The target is an ESAT-6-like protein from Bacillota; the binder is a small two-helix protein of 66 residues.

Target sequence: MARNIEVTPEMLTTAAASIESMAGDYKTQYETLYKETSSMASTWSGKDNQSYISQIEGFKDDLEKMYKLMGDYAEFLRTAAKAYQDTQDAVTTEAKNLLN
Starting binder sequence: DEKEIKKYMKKISKLISEAISLLEKIAEAVKNGSPDFFKYLKKFVKVYKKMMKYLKKLKDSIEKLQ

The two are predicted to dock like this:
């Protein structure tokens, strides 16, 4: 009897592509943000300005880590899609063998 | 101005934490063959869109300090 699975290799691959696209748009957006921050460093004055710039730059690291995580999970989904496909192929082959 | 920038940074940090949790749940659903995969993917997209919104608001707030 065929398994009743709602998740398919195609759906996993489509999700991976979607996450990759989202990661690219996200990267573009935070890169634009940090061009603006660089522009503004010269207009801020005083000791508080330096602390503030340091916090904003540290925040960039968090944004970059999220970008890399999105890429890692997209790769995971593509690997999982292959594993799902290989399992389906194995089940199909086993069914054919039983008919013989 | 400064309060708004800190507010948006905090909101984005919270959304990043939510996004990471959802990615982990997506991965677990995939490993288990669970249709919850679709639920968590949909939630992840919603969190992503909020992150994008607050990134724009943060950018706009920083621009106003010029």
């Amino acid at each position: 009897m065929a398994r009743n699975i709602e998740v398919t290799p195609e759906m996993l691959t489509t999700a991976a592509a979607s996450i990759e696209s989202m990661a690219g748009d996200y990267k573009t957006q935070y890169e634009t943000l940090y061009k603006e921050t660089s522009s503004m460093a010269s207009t801020w004055s005083g000791k508080d300005n330096q602390s503030y710039i340091s916090q904003i730059e540290g925040f960039k690291d968090d944004l970059e880590k999220m970008y890399k995580l999105m890429g890692d999970y997209a790769e995971f989904l593509r690997t999982a899609a292959k594993a799902y496909q290989d399992t389906q192929d194995a089940v199909t082959t086993e069914a054919k063998n039983l008919l013989n | 101005d400064e309060k708004e920038i800190k507010k948006y940074m905090k909101k984005i940090s919270k959304l990043i934490s939510e996004a990471i949790s959802l990615l982990e749940k997506i991965a677990e659903a995939v490993k288990n063959g669970s249709p919850d995969f679709f639920k968590y993917l949909k939630k992840f997209v919603k969190v992503y869109k909020k992150m994008m919104k607050y990134l724009k608001k943060l950018k706009d707030s920083i621009e106003k300090l010029q």

Nothing described here has been made or tested in a laboratory: the structures and the outcomes alike are computed, and every effect on binding is a prediction.

## Mutant 1: Leu55 to Phe

Q: Position 55 lies in the binder's helix 2. Starting from the original design, what happens when its leucine becomes the larger, aromatic phenylalanine?

A: The modelled interaction gets far weaker, so the starting design remains the current lead. There, the binder's Leu55 nestles among the target's Tyr26, Gln29 and Leu63. With Phe55 the model no longer settles on a trustworthy placement, which leaves no new contacts to read. A likely reason is size: the ring may be too bulky for a space that leucine fills well.

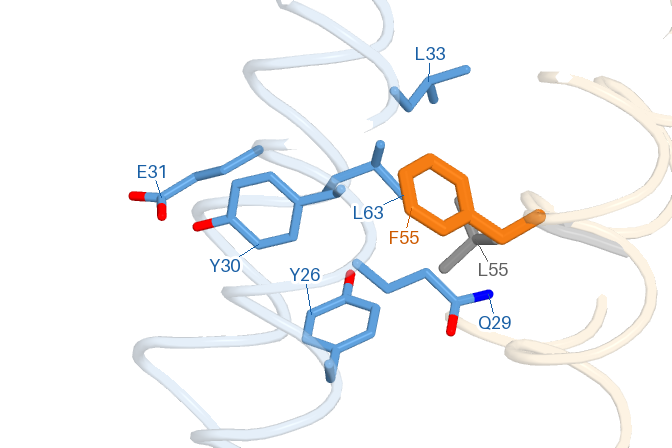
Leu55 to Phe, with the old side chain in gray, the new one in orange and target residues including Tyr26, Gln29 and Leu63 in blue; the mutant is laid onto the earlier design's pose. In every panel, a dashed line is a polar contact in that particular model; the discussion ignores those that don't recur across predictions.

## Mutant 2: Leu65 to Pro and Gln66 to Arg

Q: These two neighbors sit at the very end of the binder, where helix 2 runs out. What do a proline at 65 and an arginine at 66 do together?

A: The pair ranks worse than the current lead, which stays unchanged. Before, the binder's Leu65 touches the target's Met40 and Trp44, and its Gln66 also rests on Met40. Neither new residue keeps a steady contact with the target, and further away the binder's Phe38 loses the target's Val7. Proline fits poorly within a helix, which may contribute, but the two replacements were made together and their effects can't be separated.

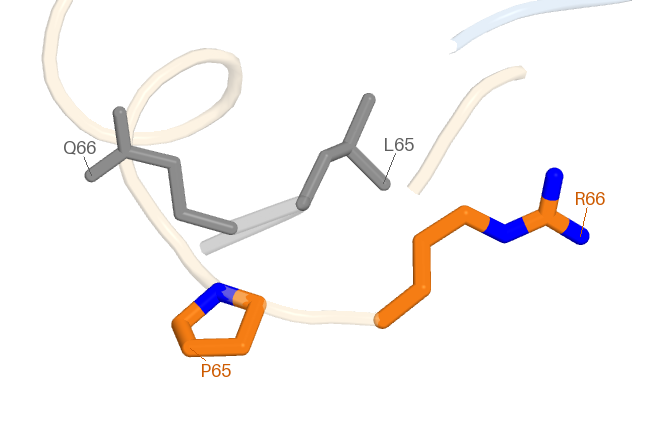
Leu65 to Pro and Gln66 to Arg, with the old binder laid onto the new pose; no target residue is close enough to be drawn.

## Mutant 3: Ile16 to Gln

Q: Position 16 is in the middle of the binder's helix 1. What follows when a greasy isoleucine gives way to a polar glutamine?

A: This mutant is superior by the score and becomes the current lead, so Gln16 is carried forward. The old Ile16 only packs against the target's Met66. Gln16 keeps that contact and adds a hydrogen bond to the target's Tyr26. Nearby, the binder's Ile20 gains Met66 and its Tyr48 gains Tyr26, while its Phe44 gives up Met66. The predicted gain plausibly comes from a side chain that can satisfy a polar group while still lying against a greasy one.

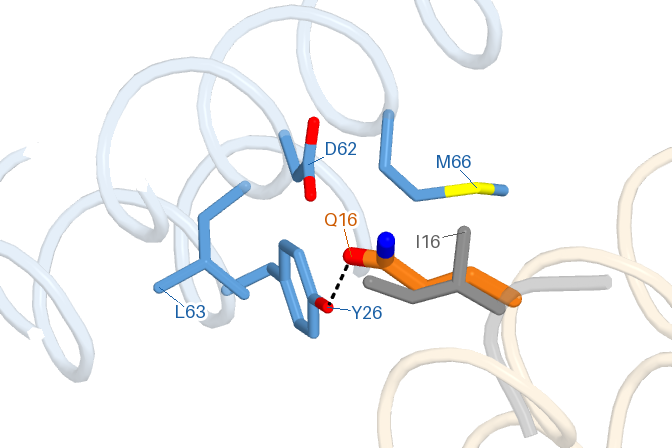
Ile16 to Gln, shown beside the target's Tyr26, Asp62, Leu63 and Met66.

## Mutant 4: Gly33 to Thr

Q: Gly33 belongs to the loop joining the binder's two helices. Does giving it a threonine side chain matter?

A: The replacement is predicted to be harmless, but no more than that: it ranks level with the current lead and is not kept. Gly33 is barely within reach of the target's Tyr84, whereas Thr33 lies against it. The binder's Leu41 also picks up the target's Ala15. The extra contacts bring no visible benefit, perhaps because a small side chain at this spot adds little.

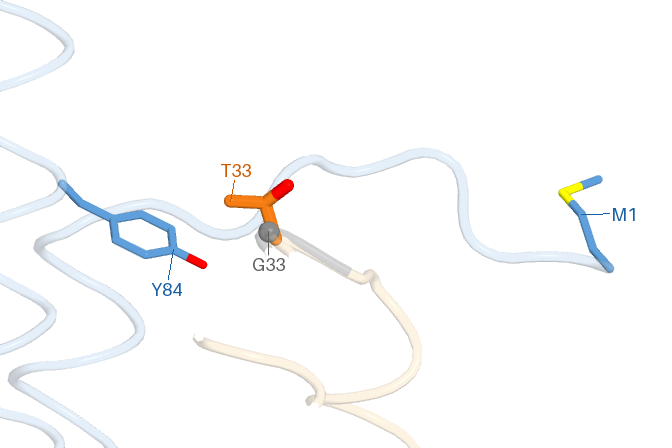
Gly33 to Thr in the binder's loop, with the target's Met1 and Tyr84.

## Mutant 5: Leu23 to Ile

Q: Leu23 sits in the later part of helix 1. Isoleucine has the same number of atoms and is just as greasy, so does the swap make a difference?

A: It does: the mutant ranks far worse, and the current lead stands. The contacts alone don't explain so large a drop. Ile23 still packs on the target's Tyr73 and even adds Leu69, and the binder's Gln16 gains a hydrogen bond to the backbone of the target's Asp62. On the other side of the ledger, the binder's Ile20 loses Met66, and its Gln66 loses a hydrogen bond to the backbone of Glu36. Isoleucine's different shape, branched closer to the backbone, may suit this spot poorly.

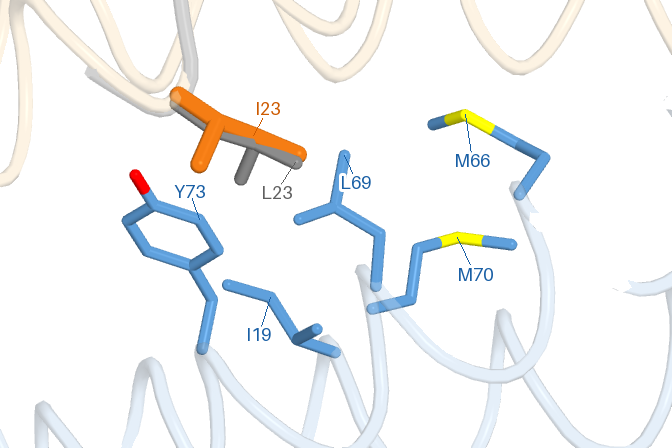
Leu23 to Ile, near the target's Ile19, Met66, Leu69, Met70 and Tyr73.

## Mutant 6: Ala27 to Val

Q: One helical turn further along helix 1 sits Ala27. Is there something to gain from a slightly bigger valine?

A: Not according to the model, which predicts the replacement to be very harmful; the current lead is kept. Both the old alanine and the new valine pack on the target's Tyr73 and Phe76, so the direct contacts look the same. The one recorded loss is distant: the binder's Gln66 no longer hydrogen-bonds to the backbone of the target's Glu36. Perhaps the helix sits so close to the two rings here that even a little added bulk is unwelcome.

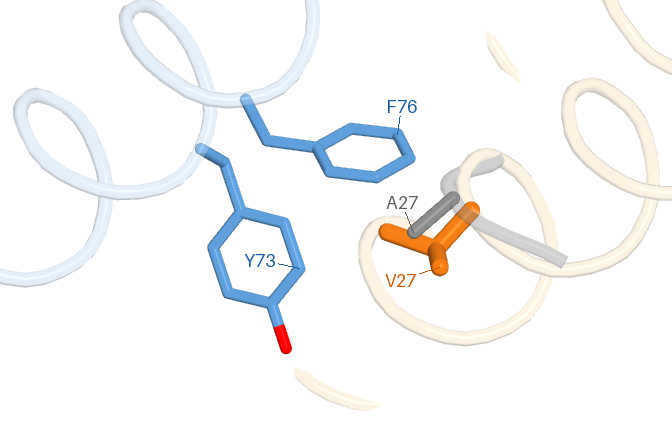
Ala27 to Val, facing the target's Tyr73 and Phe76.

## Mutant 7: Met9 to Tyr

Q: Met9 lies in the first half of helix 1. How does a tyrosine, rigid and carrying a hydroxyl group, compare with this flexible side chain?

A: It is inferior by the score, and the current lead doesn't change. Met9 touches the target's Gln55 and Phe59; Tyr9 holds on to Phe59 only. Elsewhere, the binder's Leu23 gains Leu69 while its Ile20 loses Met66. The likeliest reading is that a stiff ring can't adapt to both neighbors as methionine does.

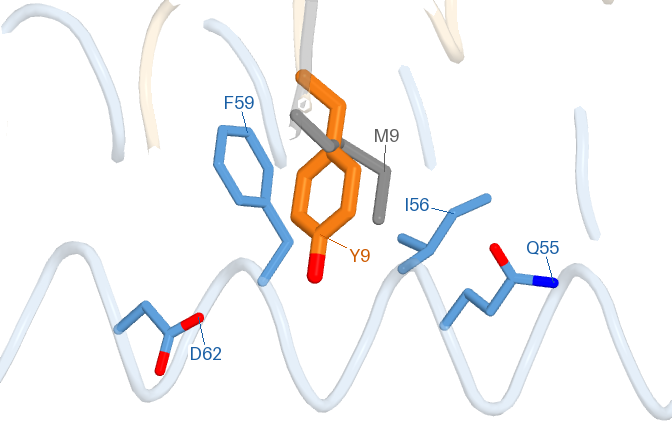
Met9 to Tyr, with the target's Gln55, Ile56, Phe59 and Asp62.

## Mutant 8: Leu58 to Gly and Ile62 to Leu

Q: Both positions are in helix 2, one turn apart. What results from removing one side chain entirely while reshaping the other?

A: The double mutant comes out about even with the current lead, which is retained. Leu58 packs on the target's Leu33 and Phe59; Gly58 hardly reaches Leu33. Leu62 keeps Leu33 and Met40, exchanging Ile56 for Glu36 and Thr37. The binder adjusts elsewhere too: Lys6 gains a hydrogen bond to Gln55, Met9 gains Leu33 and Leu55 gains Tyr30, though Ile12 loses Phe59. These new contacts may offset the lost leucine, so the result doesn't show that either replacement is neutral alone.

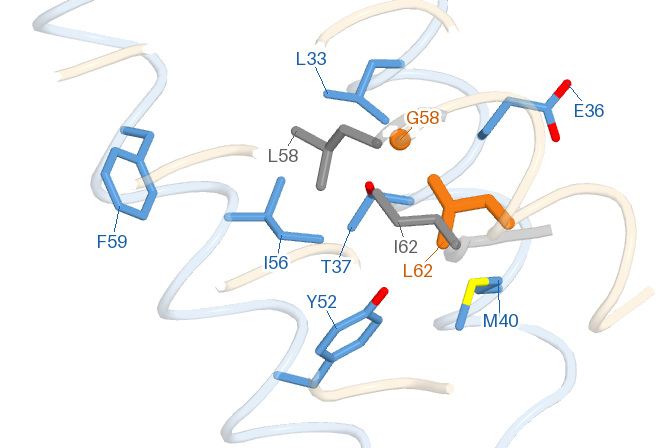
Leu58 to Gly and Ile62 to Leu, among target residues including Leu33, Glu36, Met40 and Phe59.

## Mutant 9: Phe44 to Glu

Q: Phe44 is in the first half of helix 2. Can a negatively charged glutamate stand in for its aromatic ring?

A: The modelled interaction gets far weaker, and the current lead holds its place. Phe44 packs against the target's Met22 and Met70. Once glutamate replaces it, the predicted complex is too uncertain for its contacts to be read. The probable cause is simple: a charged group is costly to bury against greasy methionines that offer it no partner.

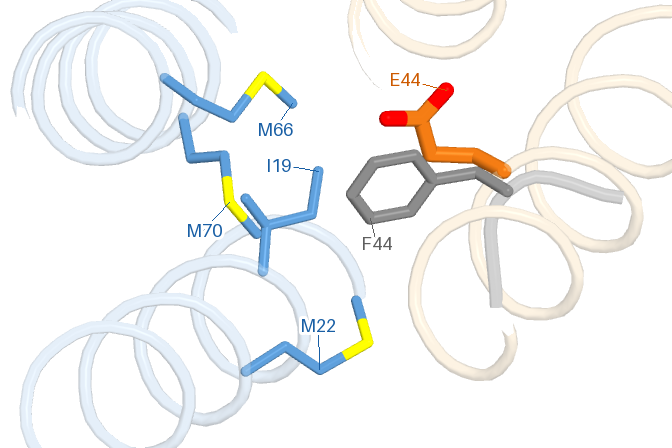
Phe44 to Glu, with the target's Ile19, Met22, Met66 and Met70.

## Mutant 10: Ile5 to Met and Gln16 to Trp

Q: Both replacements fall in helix 1. What do a more flexible side chain at 5 and a very large aromatic one at 16 do to the current lead?

A: Together they rank far worse, so Ile5 and Gln16 stay. Met5 keeps the target's Ile56 and adds Tyr52, which looks like no loss. Trp16 still packs on Met66 but gives up Gln16's hydrogen bond to the target's Tyr26, and the binder's Tyr48 loses its contact with that same tyrosine. Losing the polar match and adding bulk at 16 is a reasonable suspect, though the pairing leaves this unproven.

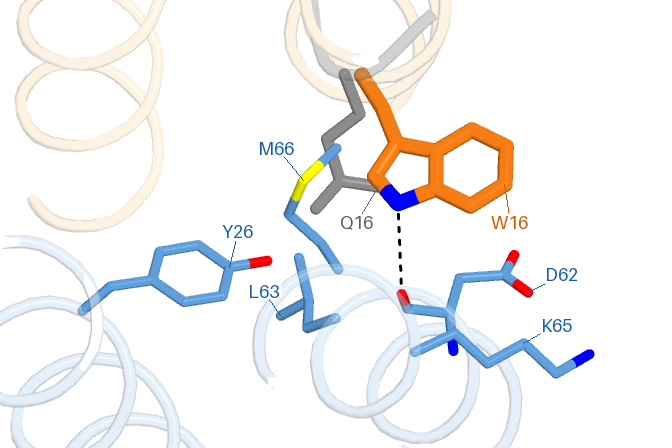
Gln16 to Trp, near the target's Tyr26, Asp62, Leu63, Lys65 and Met66.

## Mutant 11: Phe37 to Leu and Leu55 to Ala

Q: Here two greasy residues of helix 2 are trimmed to smaller greasy ones. Is keeping the character enough when the size shrinks?

A: The mutant is predicted to be much inferior to the current lead, which survives again. Phe37 spans the target's Val7, Leu12 and Ala15, but Leu37 keeps only Val7. Leu55 touches Tyr26, Gln29 and Leu63, but Ala55 keeps only Gln29. The binder's Leu41 does gain Ala15, yet Ile20 loses Met66, Met51 loses Tyr26, and Met52 loses its backbone hydrogen bond to Gln29. Smaller side chains probably leave space unfilled; how much each one costs can't be told.

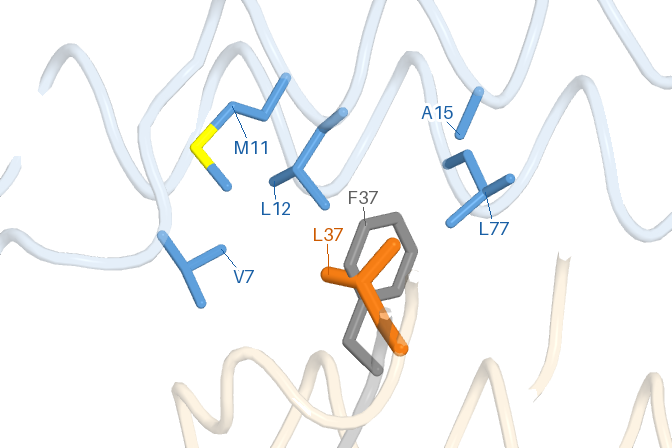
Phe37 to Leu, with the target's Val7, Met11, Leu12, Ala15 and Leu77.

## Mutant 12: Phe38 to Met and Lys59 to Arg

Q: Position 38 is near the start of helix 2 and position 59 near its end. What comes of a flexible methionine at the first and an arginine, still positive, at the second?

A: The modelled interaction gets stronger, and the pair becomes the current lead: Met38 and Arg59 join Gln16. Met38 keeps the target's Met11 but drops Val7. Lys59 packs on Thr32 and Glu36; Arg59 forms a salt bridge with Glu36, a hydrogen bond to Gln29, and packs on Thr32 and Leu33. The binder's Phe37 gains Met11 and its Leu41 gains Ala15, while Tyr48 loses Met70 and Met52 its backbone hydrogen bond to Gln29. Arginine's charge and polarity make it the likelier contributor, but no mutant tests it alone.

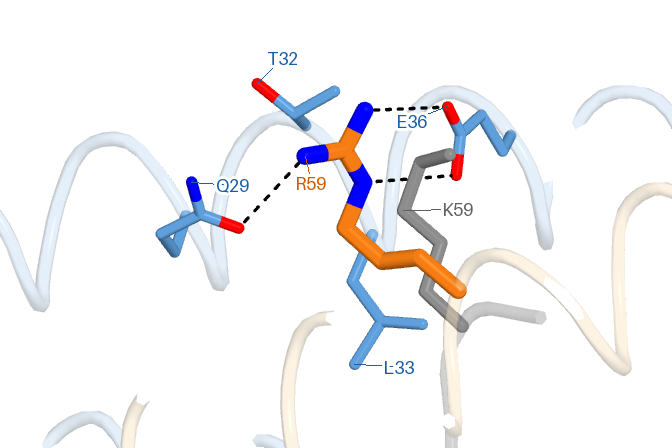
Lys59 to Arg, beside the target's Gln29, Thr32, Leu33 and Glu36.

## Mutant 13: Lys6 to Phe

Q: Lys6 is near the beginning of helix 1. Does an aromatic ring do better there than a positive charge?

A: Neither better nor worse: the mutant ranks about the same, and Lys6 stays in the current lead. The lysine scarcely meets the target's Gln55, while Phe6 packs on both Tyr52 and Gln55, and the binder's Met9 gains Ile56. Added contact evidently isn't the same as added predicted affinity, possibly because this edge of the interface matters little.

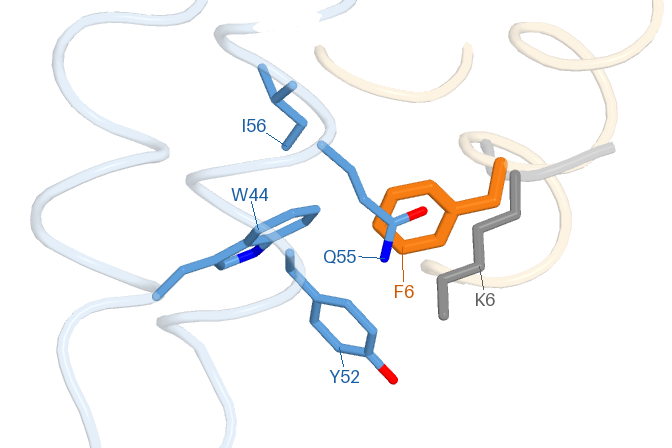
Lys6 to Phe, with the target's Trp44, Tyr52, Gln55 and Ile56.

## Mutant 14: Leu23 to Ala and Tyr48 to Asp

Q: One replacement shortens a side chain in helix 1; the other puts a negative charge in the middle of helix 2. How does the pair fare?

A: It is predicted to be strongly harmful, leaving the current lead in place. Ala23 still touches the target's Tyr73. Tyr48 packs on Met22 and Tyr26 and hydrogen-bonds to the backbone of Met22, whereas Asp48 retains only the packing on Met22. The binder's Glu2 also ends up near the target's Asp48, a like charge. Losing the ring and its hydrogen bond plausibly hurts, but the smaller residue at 23 may share the blame.

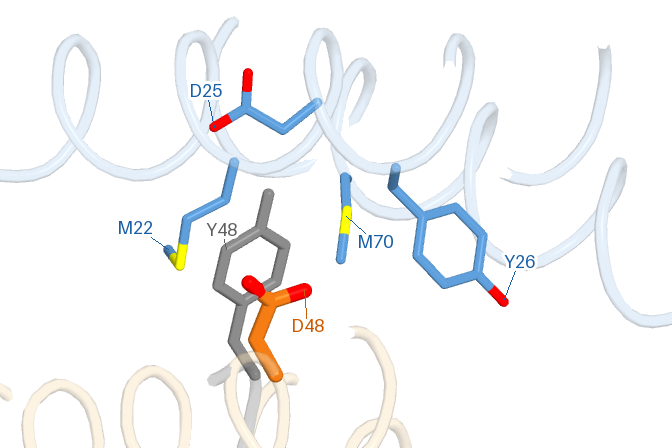
Tyr48 to Asp, near the target's Met22, Asp25, Tyr26 and Met70.

## Mutant 15: Phe44 to Met

Q: Position 44 comes up again, this time with a replacement that stays greasy. Can methionine do the work of phenylalanine?

A: Not fully: the mutant ranks worse, and the current lead keeps Phe44. Met44 still packs on the target's Met70 but lets go of Met22. Two gains elsewhere, a hydrogen bond from the binder's Tyr48 to Asp25 and packing of its Arg59 on Glu36, don't make up for it in the ranking. The broad aromatic ring probably covers this greasy patch better than a slim, flexible chain.

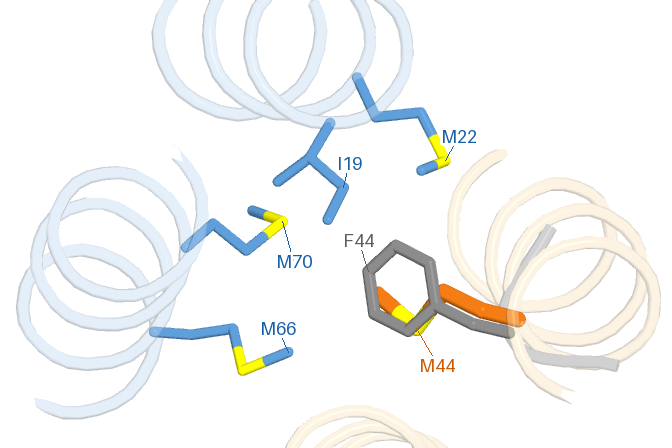
Phe44 to Met, with the target's Ile19, Met22, Met66 and Met70.

## Mutant 16: Lys31 to Glu

Q: Lys31 closes helix 1. What happens when its positive charge is turned negative?

A: Very little: the replacement is predicted to be harmless, and the current lead goes on with Lys31. Either side chain packs on the target's Phe76. The binder's Tyr48 gains Met70, and its Gln66 loses the hydrogen bond to the backbone of Glu36. The sign of the charge seems unimportant here, perhaps because the recorded partner is an uncharged ring.

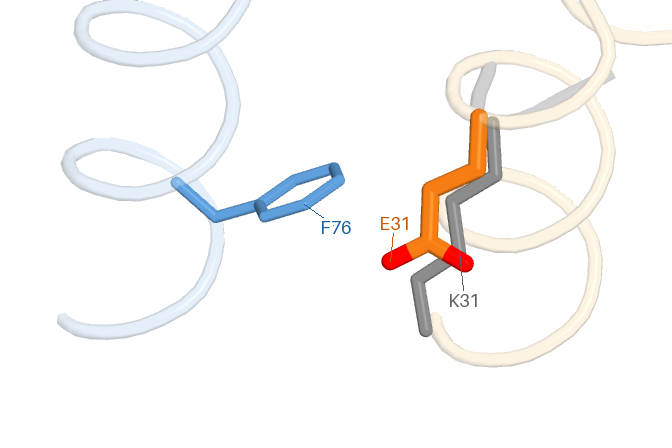
Lys31 to Glu, against the target's Phe76.

## Mutant 17: Lys6 to Phe and Glu63 to Leu

Q: Phe6 returns, now combined with a leucine near the end of helix 2. Does removing the negative charge at 63 help?

A: The pair ranks about level with the current lead, which is not replaced. Phe6 again packs on the target's Tyr52 and Gln55. Glu63 sits close to the target's Glu36, a like charge, so its removal might be expected to help; but Leu63 barely meets Glu36 and Met40. Meanwhile the binder's Arg59 loses its hydrogen bond to Gln29 and its contact with Thr32, though it gains packing on Glu36, and Leu65 loses Met40. Relief from repulsion may be offset by these losses.

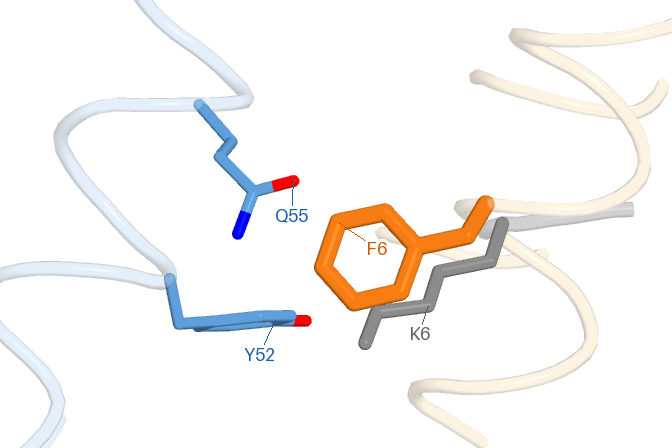
Lys6 to Phe, with the target's Tyr52 and Gln55.

## The final design

The best design is therefore the lead set by mutant 12. It differs from the start by Ile16 to Gln, Phe38 to Met and Lys59 to Arg, and is predicted to be far superior to it.

Final binder sequence: DEKEIKKYMKKISKLQSEAISLLEKIAEAVKNGSPDFMKYLKKFVKVYKKMMKYLKKLRDSIEKLQ

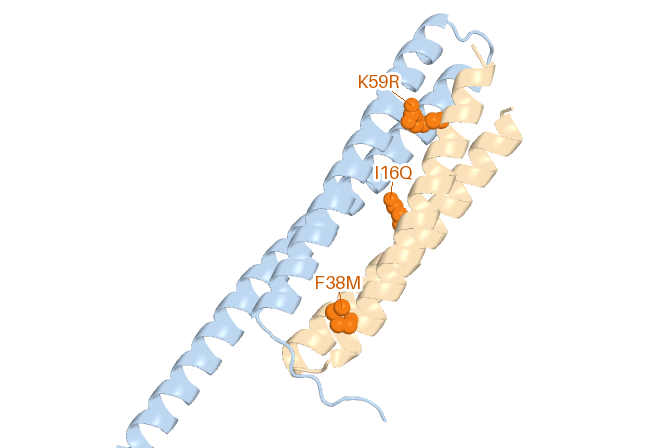
The whole final complex, with the target in pale blue, the binder in pale orange and the side chains that differ from the start as orange spheres.

## What this target wants from a binder

The predictions favor two helices that lay a mostly greasy face along the target, with polar groups at a few chosen points. In helix 2, position 44 wants a phenylalanine against the target's Met22 and Met70: glutamate is far worse and methionine worse. Position 55 appears to want leucine, since phenylalanine alone is far worse, and alanine fares badly alongside a change at 37. Phe37 and Tyr48 also look valuable, though both were tested only in pairs.

In helix 1, leucine at 23 and alanine at 27 are favored near the target's Tyr73, where even small changes of shape or size are predicted to be costly. Met9 is preferred to tyrosine.

The polar points are glutamine at 16, which can reach the target's Tyr26, and probably arginine at 59, which can pair with Glu36; the latter's credit is shared with Met38. Positions 6, 31 and 33 tolerate the replacements tried, so they offer freedom rather than gain.

What the predictions advise against is charge buried among the methionines, extra bulk where the helices sit close, and counting contacts as if each were worth the same.